The target is a LexA repressor DNA-binding domain-containing protein from Bacillaceae, and the sequence used may be only one domain of it. LexA repressors are best known for holding the bacterial DNA-damage response in check. The binder is a nanobody of 120 residues. Structures and outcomes alike are computed by a structure prediction model; no assay has measured any of them. Numbering is sequential along each chain as shown.

Target sequence: MFYYEEEHISRADRMKKQEEEIYTIIKDFIMKNKYSPSILEITKKSSVASKSTVFAYMHRLKNKGLIDWKPGTPRSISLTTLTEKAQ

Starting nanobody sequence: QVQLQESGGGLVQAGGSLRLSCAASGSVTRDMVFDWDRQAPGKQRELVATIVYDGLTFYADSVKGRFTISRDNAKNTVYLQMNSLKPEDTAVYYCNASEVDDDDAIISYWGQGTQVTVSS

Modelled complex:
Amino acid sequence: MFYYEEEHISRADRMKKQEEEIYTIIKDFIMKNKYSPSILEITKKSSVASKSTVFAYMHRLKNKGLIDWKPGTPRSISLTTLTEKAQ
Amino acid sequence: QVQLQESGGGLVQAGGSLRLSCAASGSVTRDMVFDWDRQAPGKQRELVATIVYDGLTFYADSVKGRFTISRDNAKNTVYLQMNSLKPEDTAVYYCNASEVDDDDAIISYWGQGTQVTVSS
């Protein structure tokens, strides 16, 4: 039995899972509500303890082309096209 | 208000090393996220590395294993140690600090940039 998956998850794998969690929270919120979550709302729904860490994951998601936002404007997160060919 | 000043750029031969510094002054908080970005001529600005106060770091795949971001919270200074430099690392390197303000807006501050040139 592999009941200690947490002990076998590397720091890099945990960070990847948290990044995916943040993206899923953002995507699900926008699809349901038709507007952007606040960063506080994302933080409260996530396993990540702070807004600054949530924002660091958001920065990675932006640089991967998955989300964007308008600097200086709250609730401005948008979903971007993931594929350069199909969308 | 935060001001950022980069230093440590220059000309270096391929395989060499440089250490960039980003000195932050003003209303620096521990909630700020620091990035190093770079922009080569004719290319888009690219995120190189990120550091959060709690020690979380991220790297672009192109620099992973060669570059190390670190911070000295007592000096409000962020560093980028660049080893095994390649000509494709040639760019202007920018320091960026970002925070989430009380209105939940993302606020960013940028430095003026420092040139890194790697010759073959």
């Amino acid at each position: 039995m592999f009941y200690y998956e947490e002990e076998h998850i590397s720091r890099a794998d945990r960070m990847k899972k948290q990044e995916e969690e943040i993206y899923t929270i953002i995507k699900d919120f926008i699809m349901k509500n038709k507007y952007s979550p606040s960063i506080l709302e994302i933080t409260k729904k996530s396993s990540v303890a702070s807004k600054s860490t949530v924002f660091a994951y958001m920065h990675r998601l932006k640089n991967k082309g998955l989300i964007d936002w308008k600097p200086g404007t709250p609730r401005s997160i948008s979903l971007t096209t993931l594929t350069e060919k199909a969308q | 208000q935060v001001q950022l000043q980069e230093s440590g750029g220059g000309l270096v031969q391929a395989g060499g090393s440089l250490r960039l510094s980003c000195a932050a002054s003003g209303s620096v908080t521990r909630d700020m996220v620091f990035d190093w970005d770079r922009q080569a001529p004719g290319k888009q600005r690219e995120l190189v590395a990120t550091i959060v106060y709690d020690g979380l770091t991220f790297y672009a795949d192109s620099v992973k294993g060669r570059f190390t971001i670190s911070r000295d919270n007592a000096k409000n200074t962020v560093y980028l140690q660049m080893n095994s430099l390649k000509p494709e690392d040639t760019a202007v390197y920018y320091c960026n600090a970002s925070e989430v303000d009380d209105d939940d807006a993302i606020i960013s501050y940028w430095g003026q940039g420092t040139q890194v040139t790697v010759s073959s």

The site on the target combines a helical surface with nearby loops. The helices offer Met15, Ile39, Leu40, Ser52, Phe55, Ala56, Tyr57, His59, Arg60 and Asn63, a mixture of greasy, aromatic and polar side chains. The loops add Ser38, Trp69, Gly72, Thr73 and Pro74.

In the starting model, the binder's Val33 and Asp35 (CDR1) meet Ser52, Phe55 and His59. Leu47 (framework), Leu56 and Phe58 (both CDR2) cover Asn63, Met15, Ala56, Tyr57 and Arg60. In CDR3, Ser98 and Val100 lie against Phe55, Asp104 reaches the start of the Ile39 helix, and Ala105 and Ile106 sit by the Trp69 to Pro74 loop. This design is the first template, and each variant is compared with the best design so far.

## Variant 1: Asp104Leu

This variant carries one mutation in CDR3, Asp104Leu. It would seem that Asp104Leu leaves predicted affinity for the target lower, so the template stays unchanged. In the template, the Asp104 side chain hydrogen-bonds to the backbone of the target's Ile39 and Leu40 and lies against Ser38 and Ile39. The variant has no reliably modelled pose, so its new contacts cannot be read. A likely reason is that leucine, uncharged and nonpolar, cannot replace those hydrogen bonds.

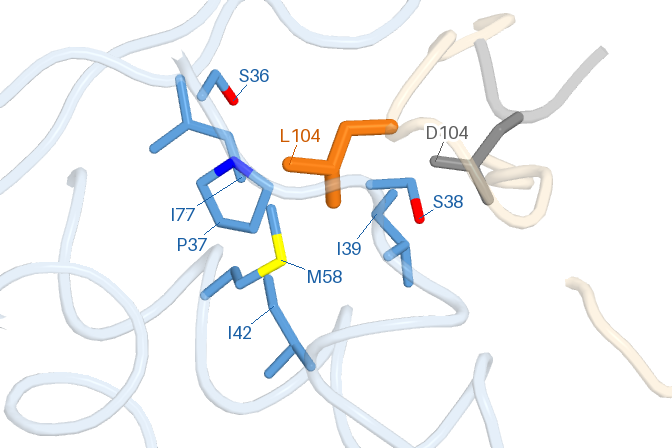
Asp104Leu laid onto the earlier design's pose, with the old side chain in gray, the new one in orange and target residues, including Ser38 and Ile39, in blue. Here and below, any dashes link polar atoms that lie close in one sampled model; only those that persist from model to model count as bonds in the text.

## Variant 2: Asp104Tyr

This variant carries Asp104Tyr, at the same CDR3 position. The complex between the target and the Asp104Tyr variant is predicted to bind less tightly than the template, which is retained. The contacts at stake are again those of Asp104 with Ser38, Ile39 and Leu40, and the model does not settle on a dependable pose for the replacement. Tyrosine can form hydrogen bonds, but it is much larger than aspartate and lacks its charge, which may be why it does not suit this spot.

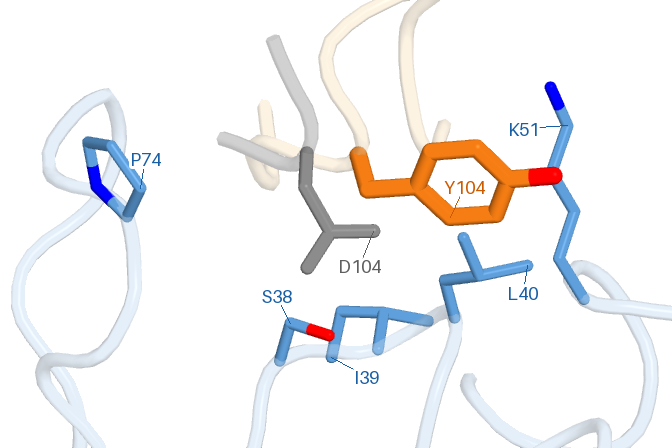
Asp104Tyr in close-up, with target residues Ser38, Ile39, Leu40, Lys51 and Pro74.

## Variant 3: Asp31Gln, Tyr59Trp and Ile106His

This variant combines Asp31Gln in CDR1, Tyr59Trp in CDR2 and Ile106His in CDR3. It seems that this trio, when placed in the template, is unfavorable to predicted binding, and none of it is kept. Asp31 and Tyr59 make only slight contact with the target's Ser52 and Arg60. Ile106 is more engaged: it packs against Ile39, Phe55 and Trp69, and its backbone pairs with that of Gly72. The variant's pose is too uncertain to show what replaces these contacts. Placing a more polar histidine among greasy neighbors may contribute, but the three mutations cannot be separated.

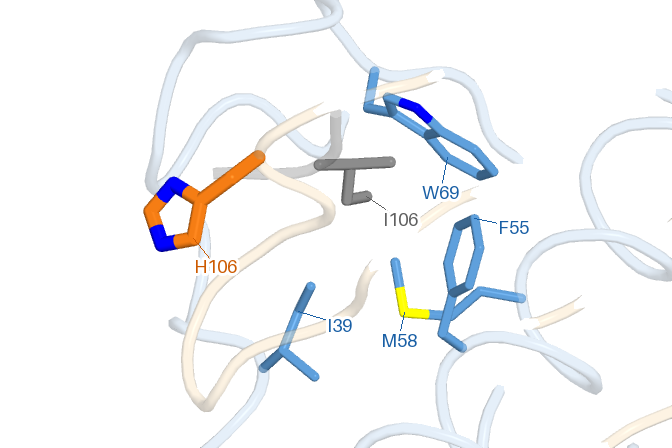
Ile106His laid onto the earlier design's pose, near target residues Ile39, Phe55, Met58 and Trp69.

## Variant 4: Glu99Leu

This variant carries one mutation in CDR3, Glu99Leu. It would seem that Glu99Leu leaves predicted affinity for the target much higher, and it is carried forward into the template. Neither side chain has a steady contact with the target, so the effect is not a direct one. The modelled changes lie elsewhere: the backbone of Leu47 gains a hydrogen bond to Asn63, while Asp104 gains one to Ser38 and packs against Leu40. Replacing a charged residue with a greasy one may help CDR3 settle, although the contacts do not prove it.

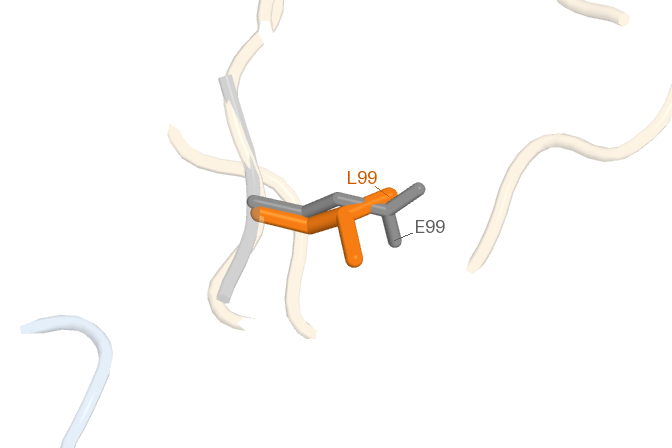
Glu99Leu in close-up, with no target residue near enough to be drawn.

## Variant 5: Asp35Phe, Val52Pro and Phe58Tyr

This variant combines Asp35Phe in CDR1 with Val52Pro and Phe58Tyr in CDR2. The complex between the target and this triple variant is predicted to bind less tightly than the template, which stays as it was. Asp35 gives up its hydrogen bond to His59; the new phenylalanine packs on His59 and Phe55 instead. Val52 loses its packing on Ser52, and residue 58 keeps Met15 and Arg60 but no longer covers Ala56 and Tyr57. Elsewhere, Leu47 leaves His59, and the backbone of Tyr59 loses its hydrogen bond to Arg60. Lost polar and packing contacts fit the result, but no single mutation can be blamed.

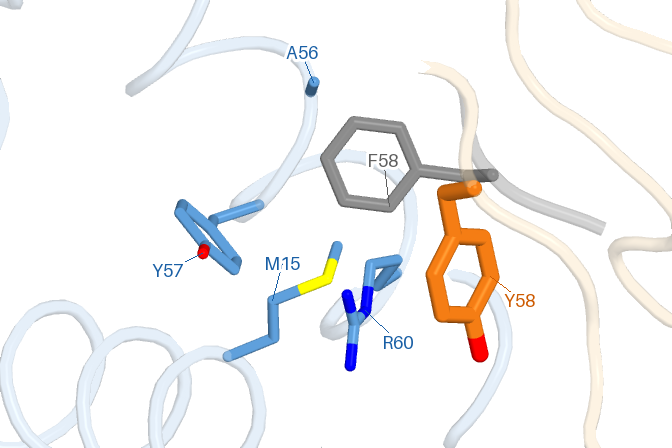
Phe58Tyr in close-up, with target residues Met15, Ala56, Tyr57 and Arg60.

## Variant 6: Asp101Leu

This variant carries one mutation in CDR3, Asp101Leu. It seems that Asp101Leu, when placed in the template, is favorable to predicted binding, and it is carried forward. The contacts do not explain the gain. Both the old aspartate and the new leucine only graze the target's Lys51, and no other contact is seen to change. An acid beside a lysine might look worth keeping, yet here the prediction prefers the uncharged side chain.

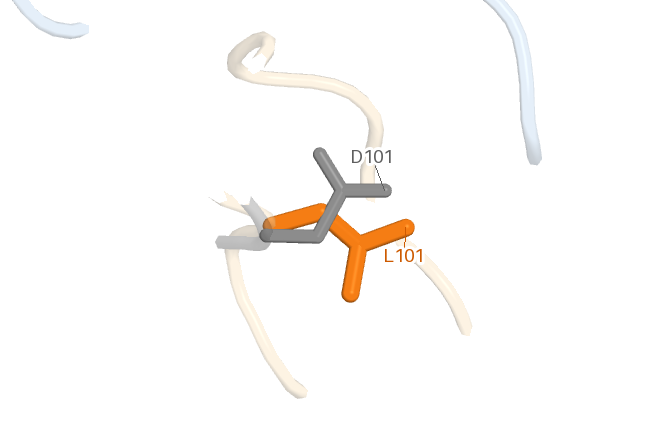
Asp101Leu in close-up, with no target residue near enough to be drawn.

## Variant 7: Ser108Ala

This variant carries one mutation near the end of CDR3, Ser108Ala. It would seem that Ser108Ala leaves predicted affinity for the target far lower, so the template is unchanged. Neither serine nor alanine has a steady contact with the target. Around them the interface shifts: Leu56 gains Met15, and Asp104 gains Pro74 and a hydrogen bond to the backbone of Arg75, while Asp35 stops packing on His59, Leu47 on Arg60 and Val52 on Ser52. This mixture of gains and losses does not account for so large a drop. Serine's small polar group may matter within the binder itself.

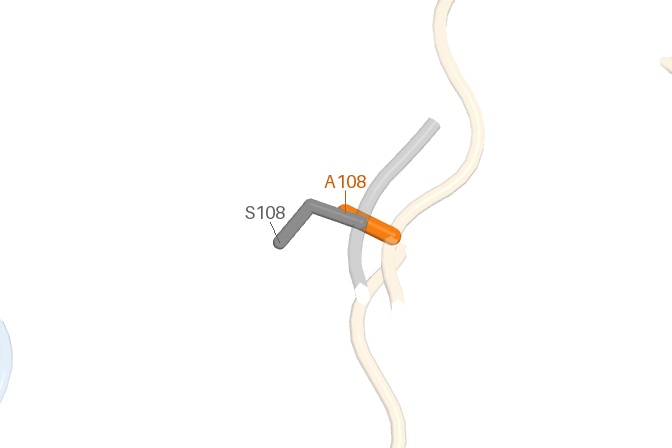
Ser108Ala in close-up, with no target residue near enough to be drawn.

## Variant 8: Asp54Glu, Ala105Arg and Ile106Thr

This variant combines Asp54Glu in CDR2 with Ala105Arg and Ile106Thr in CDR3. The complex between the target and this triple variant is predicted to bind more tightly than the template, and all three mutations are carried forward. Residue 54 has no steady target contact before or after. Arg105 keeps Gly72 and Pro74 but drops Thr73. Thr106 gives up packing on Ile39 and Trp69, yet holds Phe55, keeps the backbone pairing with Gly72 and gains a hydrogen bond to Trp69. Val33 also gains Ala56 and His59, and Leu56 gains Met15, against lost contacts from Asp31, Val52 and Val100. Threonine's polar group may offset its smaller greasy surface, but the credit belongs to the set.

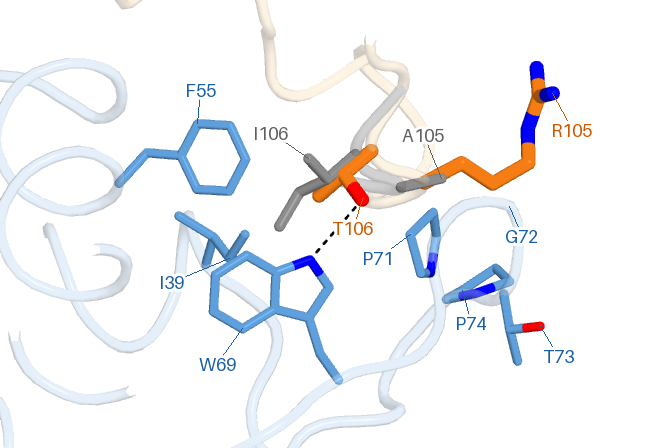
Ile106Thr and Ala105Arg in close-up, with target residues including Phe55, Trp69, Gly72 and Pro74.

## Variant 9: Asp31Thr, Val33Leu and Asp102Tyr

This variant combines Asp31Thr and Val33Leu in CDR1 with Asp102Tyr in CDR3. It seems that this trio, when placed in the template, is strongly unfavorable to predicted binding, and the template stands. Thr31 gains a backbone hydrogen bond to Ser52, and residue 102 still only brushes Lys51. Val33, however, touches Ser52, Phe55, Ala56 and His59, whereas Leu33 keeps only Phe55 and Ala56. Asp104 also loses Pro74 and the Arg75 backbone, and Thr106 its hydrogen bond to Trp69. The larger leucine may fit less well, though the three changes are not isolated.

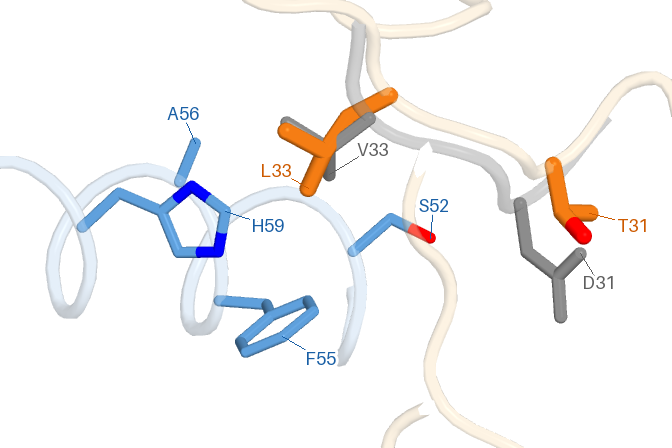
Val33Leu and Asp31Thr in close-up, with target residues Ser52, Phe55, Ala56 and His59.

## Variant 10: Asp103Thr

This variant carries one mutation in CDR3, Asp103Thr. It would seem that Asp103Thr leaves predicted affinity for the target far lower, and the template is retained. Aspartate and threonine alike make only slight contact with Pro74. Elsewhere, Asp102 gains a salt bridge with Lys51, Val100 packs on Lys51, and Arg105 hydrogen-bonds to the backbone of Gly72; Thr106 loses its hydrogen bond to Trp69. On balance these contacts do not explain the large drop.

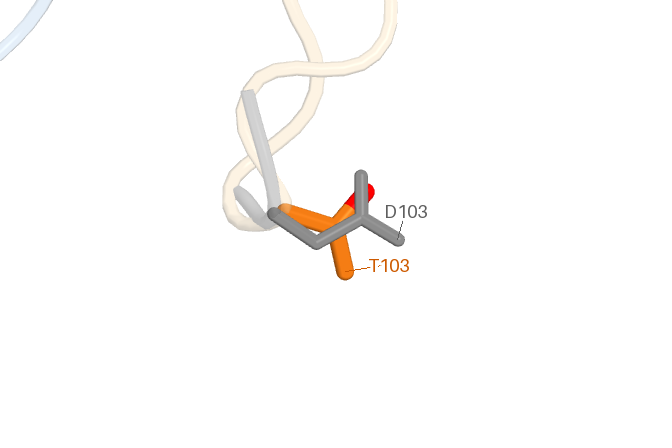
Asp103Thr in close-up, with no target residue near enough to be drawn.

## Variant 11: Ser98Leu

This variant carries one mutation at the start of CDR3, Ser98Leu. The complex between the target and the Ser98Leu variant is predicted to bind far less tightly than the template, which does not change. Ser98 lies against the ring of Phe55. No trustworthy pose emerges for Leu98, so its contacts remain unknown. Leucine is bulkier than serine, and there may be too little room for it beside Phe55.

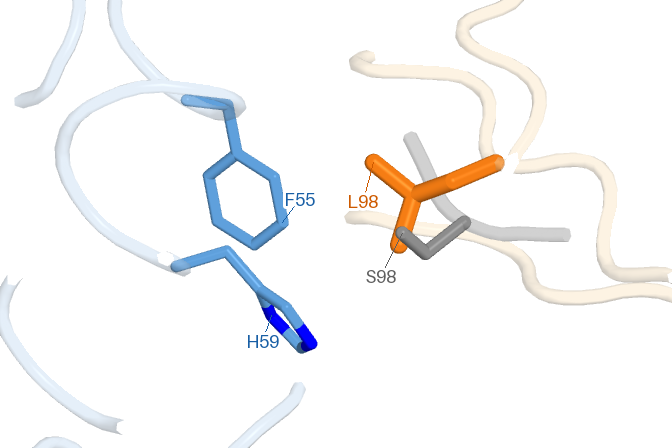
Ser98Leu in close-up, with target residues Phe55 and His59.

## Variant 12: Asp31Pro, Arg105Met and Thr106Ser

This variant combines Asp31Pro in CDR1 with Arg105Met and Thr106Ser in CDR3. It seems that this trio, when placed in the template, is strongly unfavorable to predicted binding, and none of it is adopted. Asp31 only grazes Ser52, but Arg105 packs on Gly72 and Pro74, and Thr106 contacts Phe55, Trp69 and the Gly72 backbone. The model gives no firm placement for the replacements. Methionine removes arginine's charge, which may matter, but the mutations were made together.

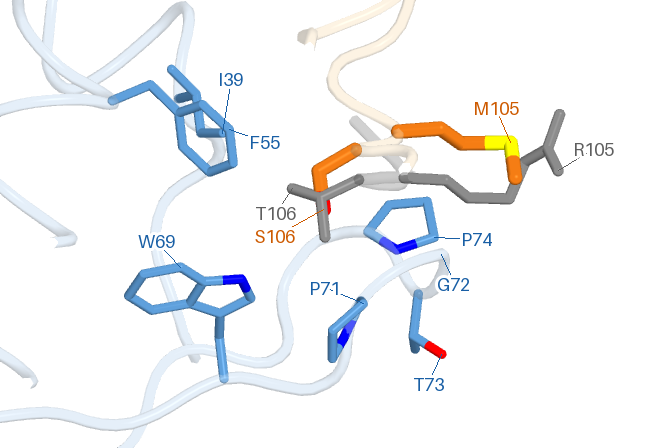
Thr106Ser and Arg105Met in close-up, with target residues including Phe55, Trp69, Gly72 and Pro74.

## Variant 13: Asp31Ile, Val33Gly and Phe58Tyr

This variant combines Asp31Ile and Val33Gly in CDR1 with Phe58Tyr in CDR2. It would seem that the combination leaves predicted affinity for the target far lower, so the template remains. Val33 covers Ser52, Phe55, Ala56 and His59, and Phe58 covers Met15, Ala56, Tyr57 and Arg60. The new pose is not well enough defined to compare. Glycine has no side chain with which to replace valine's packing, a plausible part of the loss, though not one shown separately.

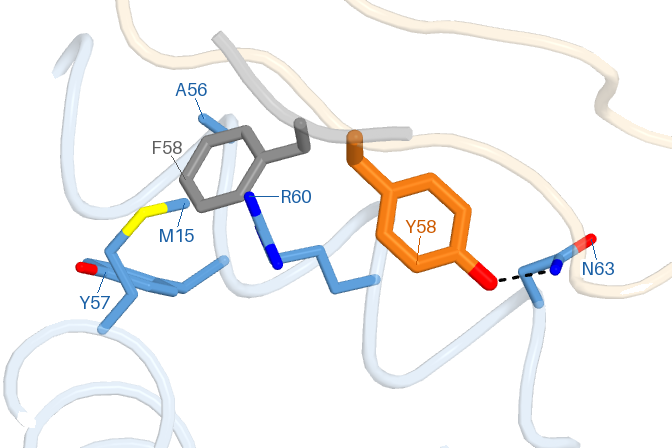
Phe58Tyr in close-up, with target residues Met15, Ala56, Tyr57, Arg60 and Asn63.

## Variant 14: Thr50Ile, Val52Ala and Asp104Glu

This variant combines Thr50Ile and Val52Ala in CDR2 with Asp104Glu in CDR3. The complex between the target and this triple variant is predicted to bind far less tightly than the template, which is kept. Thr50 and Val52 have only light contacts around Ser52, Thr53 and Ala56. Asp104 does more, packing on Ser38 and Pro74 and hydrogen-bonding to the backbone of Ile39 and Arg75. The replacements have no clear modelled position. Glutamate keeps the charge but is longer, so size may matter at 104, with the other two changes still in play.

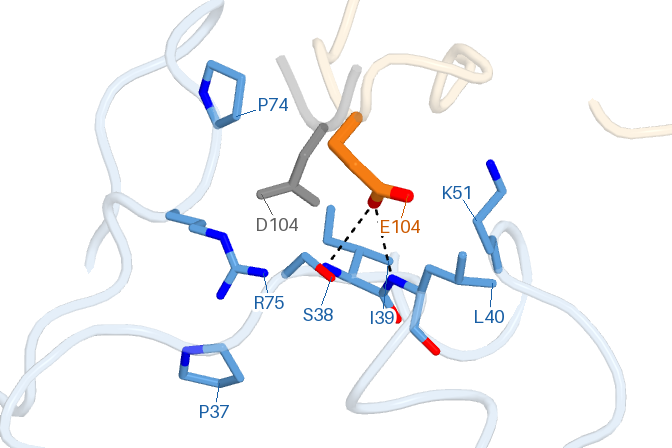
Asp104Glu in close-up, with target residues including Ser38, Ile39, Pro74 and Arg75.

## Variant 15: Arg105Leu

This variant carries one mutation in CDR3, Arg105Leu. It seems that Arg105Leu, when placed in the template, is strongly unfavorable to predicted binding, and arginine stays. Arg105 packs on Gly72 and Pro74 in the target loop. The leucine variant yields no pose firm enough to read. Leucine is shorter and uncharged, so it may not reproduce what arginine does along this loop.

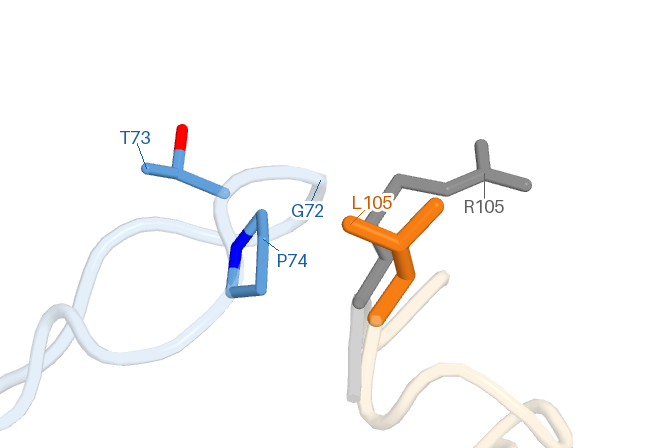
Arg105Leu in close-up, with target residues Gly72, Thr73 and Pro74.

## Variant 16: Asp35Gly

This variant carries one mutation in CDR1, Asp35Gly. It would seem that Asp35Gly leaves predicted affinity for the target lower, and the template is not altered. Asp35 both hydrogen-bonds to and packs on His59, while Gly35 has no steady target contact. Val33 and Leu47 also stop packing on His59. The simplest inference is that glycine, without a side chain, leaves His59 poorly engaged.

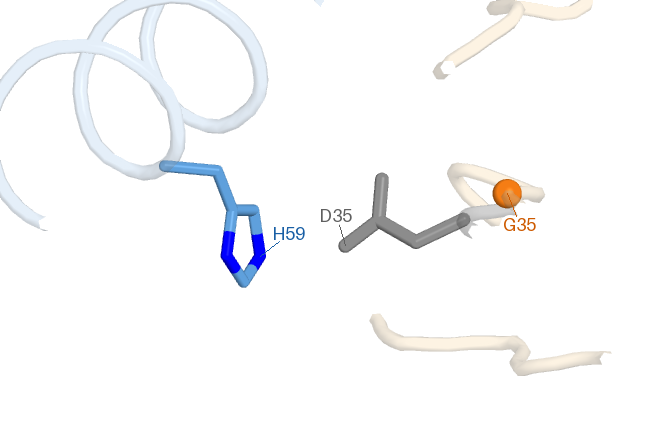
Asp35Gly in close-up, with target residue His59.

## The final design

The best design overall is the template carrying Glu99Leu, Asp101Leu, Asp54Glu, Ala105Arg and Ile106Thr. It is predicted to bind far more tightly than the starting nanobody, and its interface is modelled with confidence.

Final nanobody sequence: QVQLQESGGGLVQAGGSLRLSCAASGSVTRDMVFDWDRQAPGKQRELVATIVYEGLTFYADSVKGRFTISRDNAKNTVYLQMNSLKPEDTAVYYCNASLVLDDDRTISYWGQGTQVTVSS

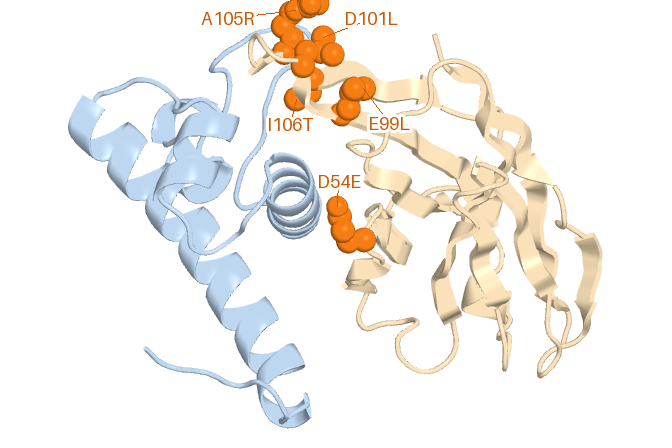
The whole final complex, with the target in pale blue, the binder in pale orange and the side chains that differ from the start as orange spheres.

## What this target wants from a binder

The predictions favor an acidic side chain at 35 to engage His59; glycine alone lowers predicted affinity, and phenylalanine does not rescue it within a triple variant. They also favor aspartate at 104, where it bonds to the target backbone at Ile39 and Arg75. Leucine and tyrosine each do worse there on their own, and glutamate does worse in company.

Around these polar anchors, greasy side chains cover the helices: Val33 over Phe55 and Ala56, Leu47 near Asn63, Leu56 on Met15, Val100 on Ile39 and Phe55, and Phe58 across Met15 to Arg60. Changes at 33 and 58 appear only in losing combinations, so the case for valine and phenylalanine is suggestive. At 98, beside Phe55, the predictions favor small serine over leucine.

Along the Trp69 to Pro74 loop, they favor arginine at 105 over leucine. Threonine at 106 bonds to Trp69 and arrives in a winning set, but its own share is unknown.

Residues off the interface count too. Leucine is favored over the acids at 99 and 101, yet this is no license to strip every acid from CDR3, since Asp103Thr is strongly disfavored. Ser108 is also best left alone, for reasons the contacts do not reveal.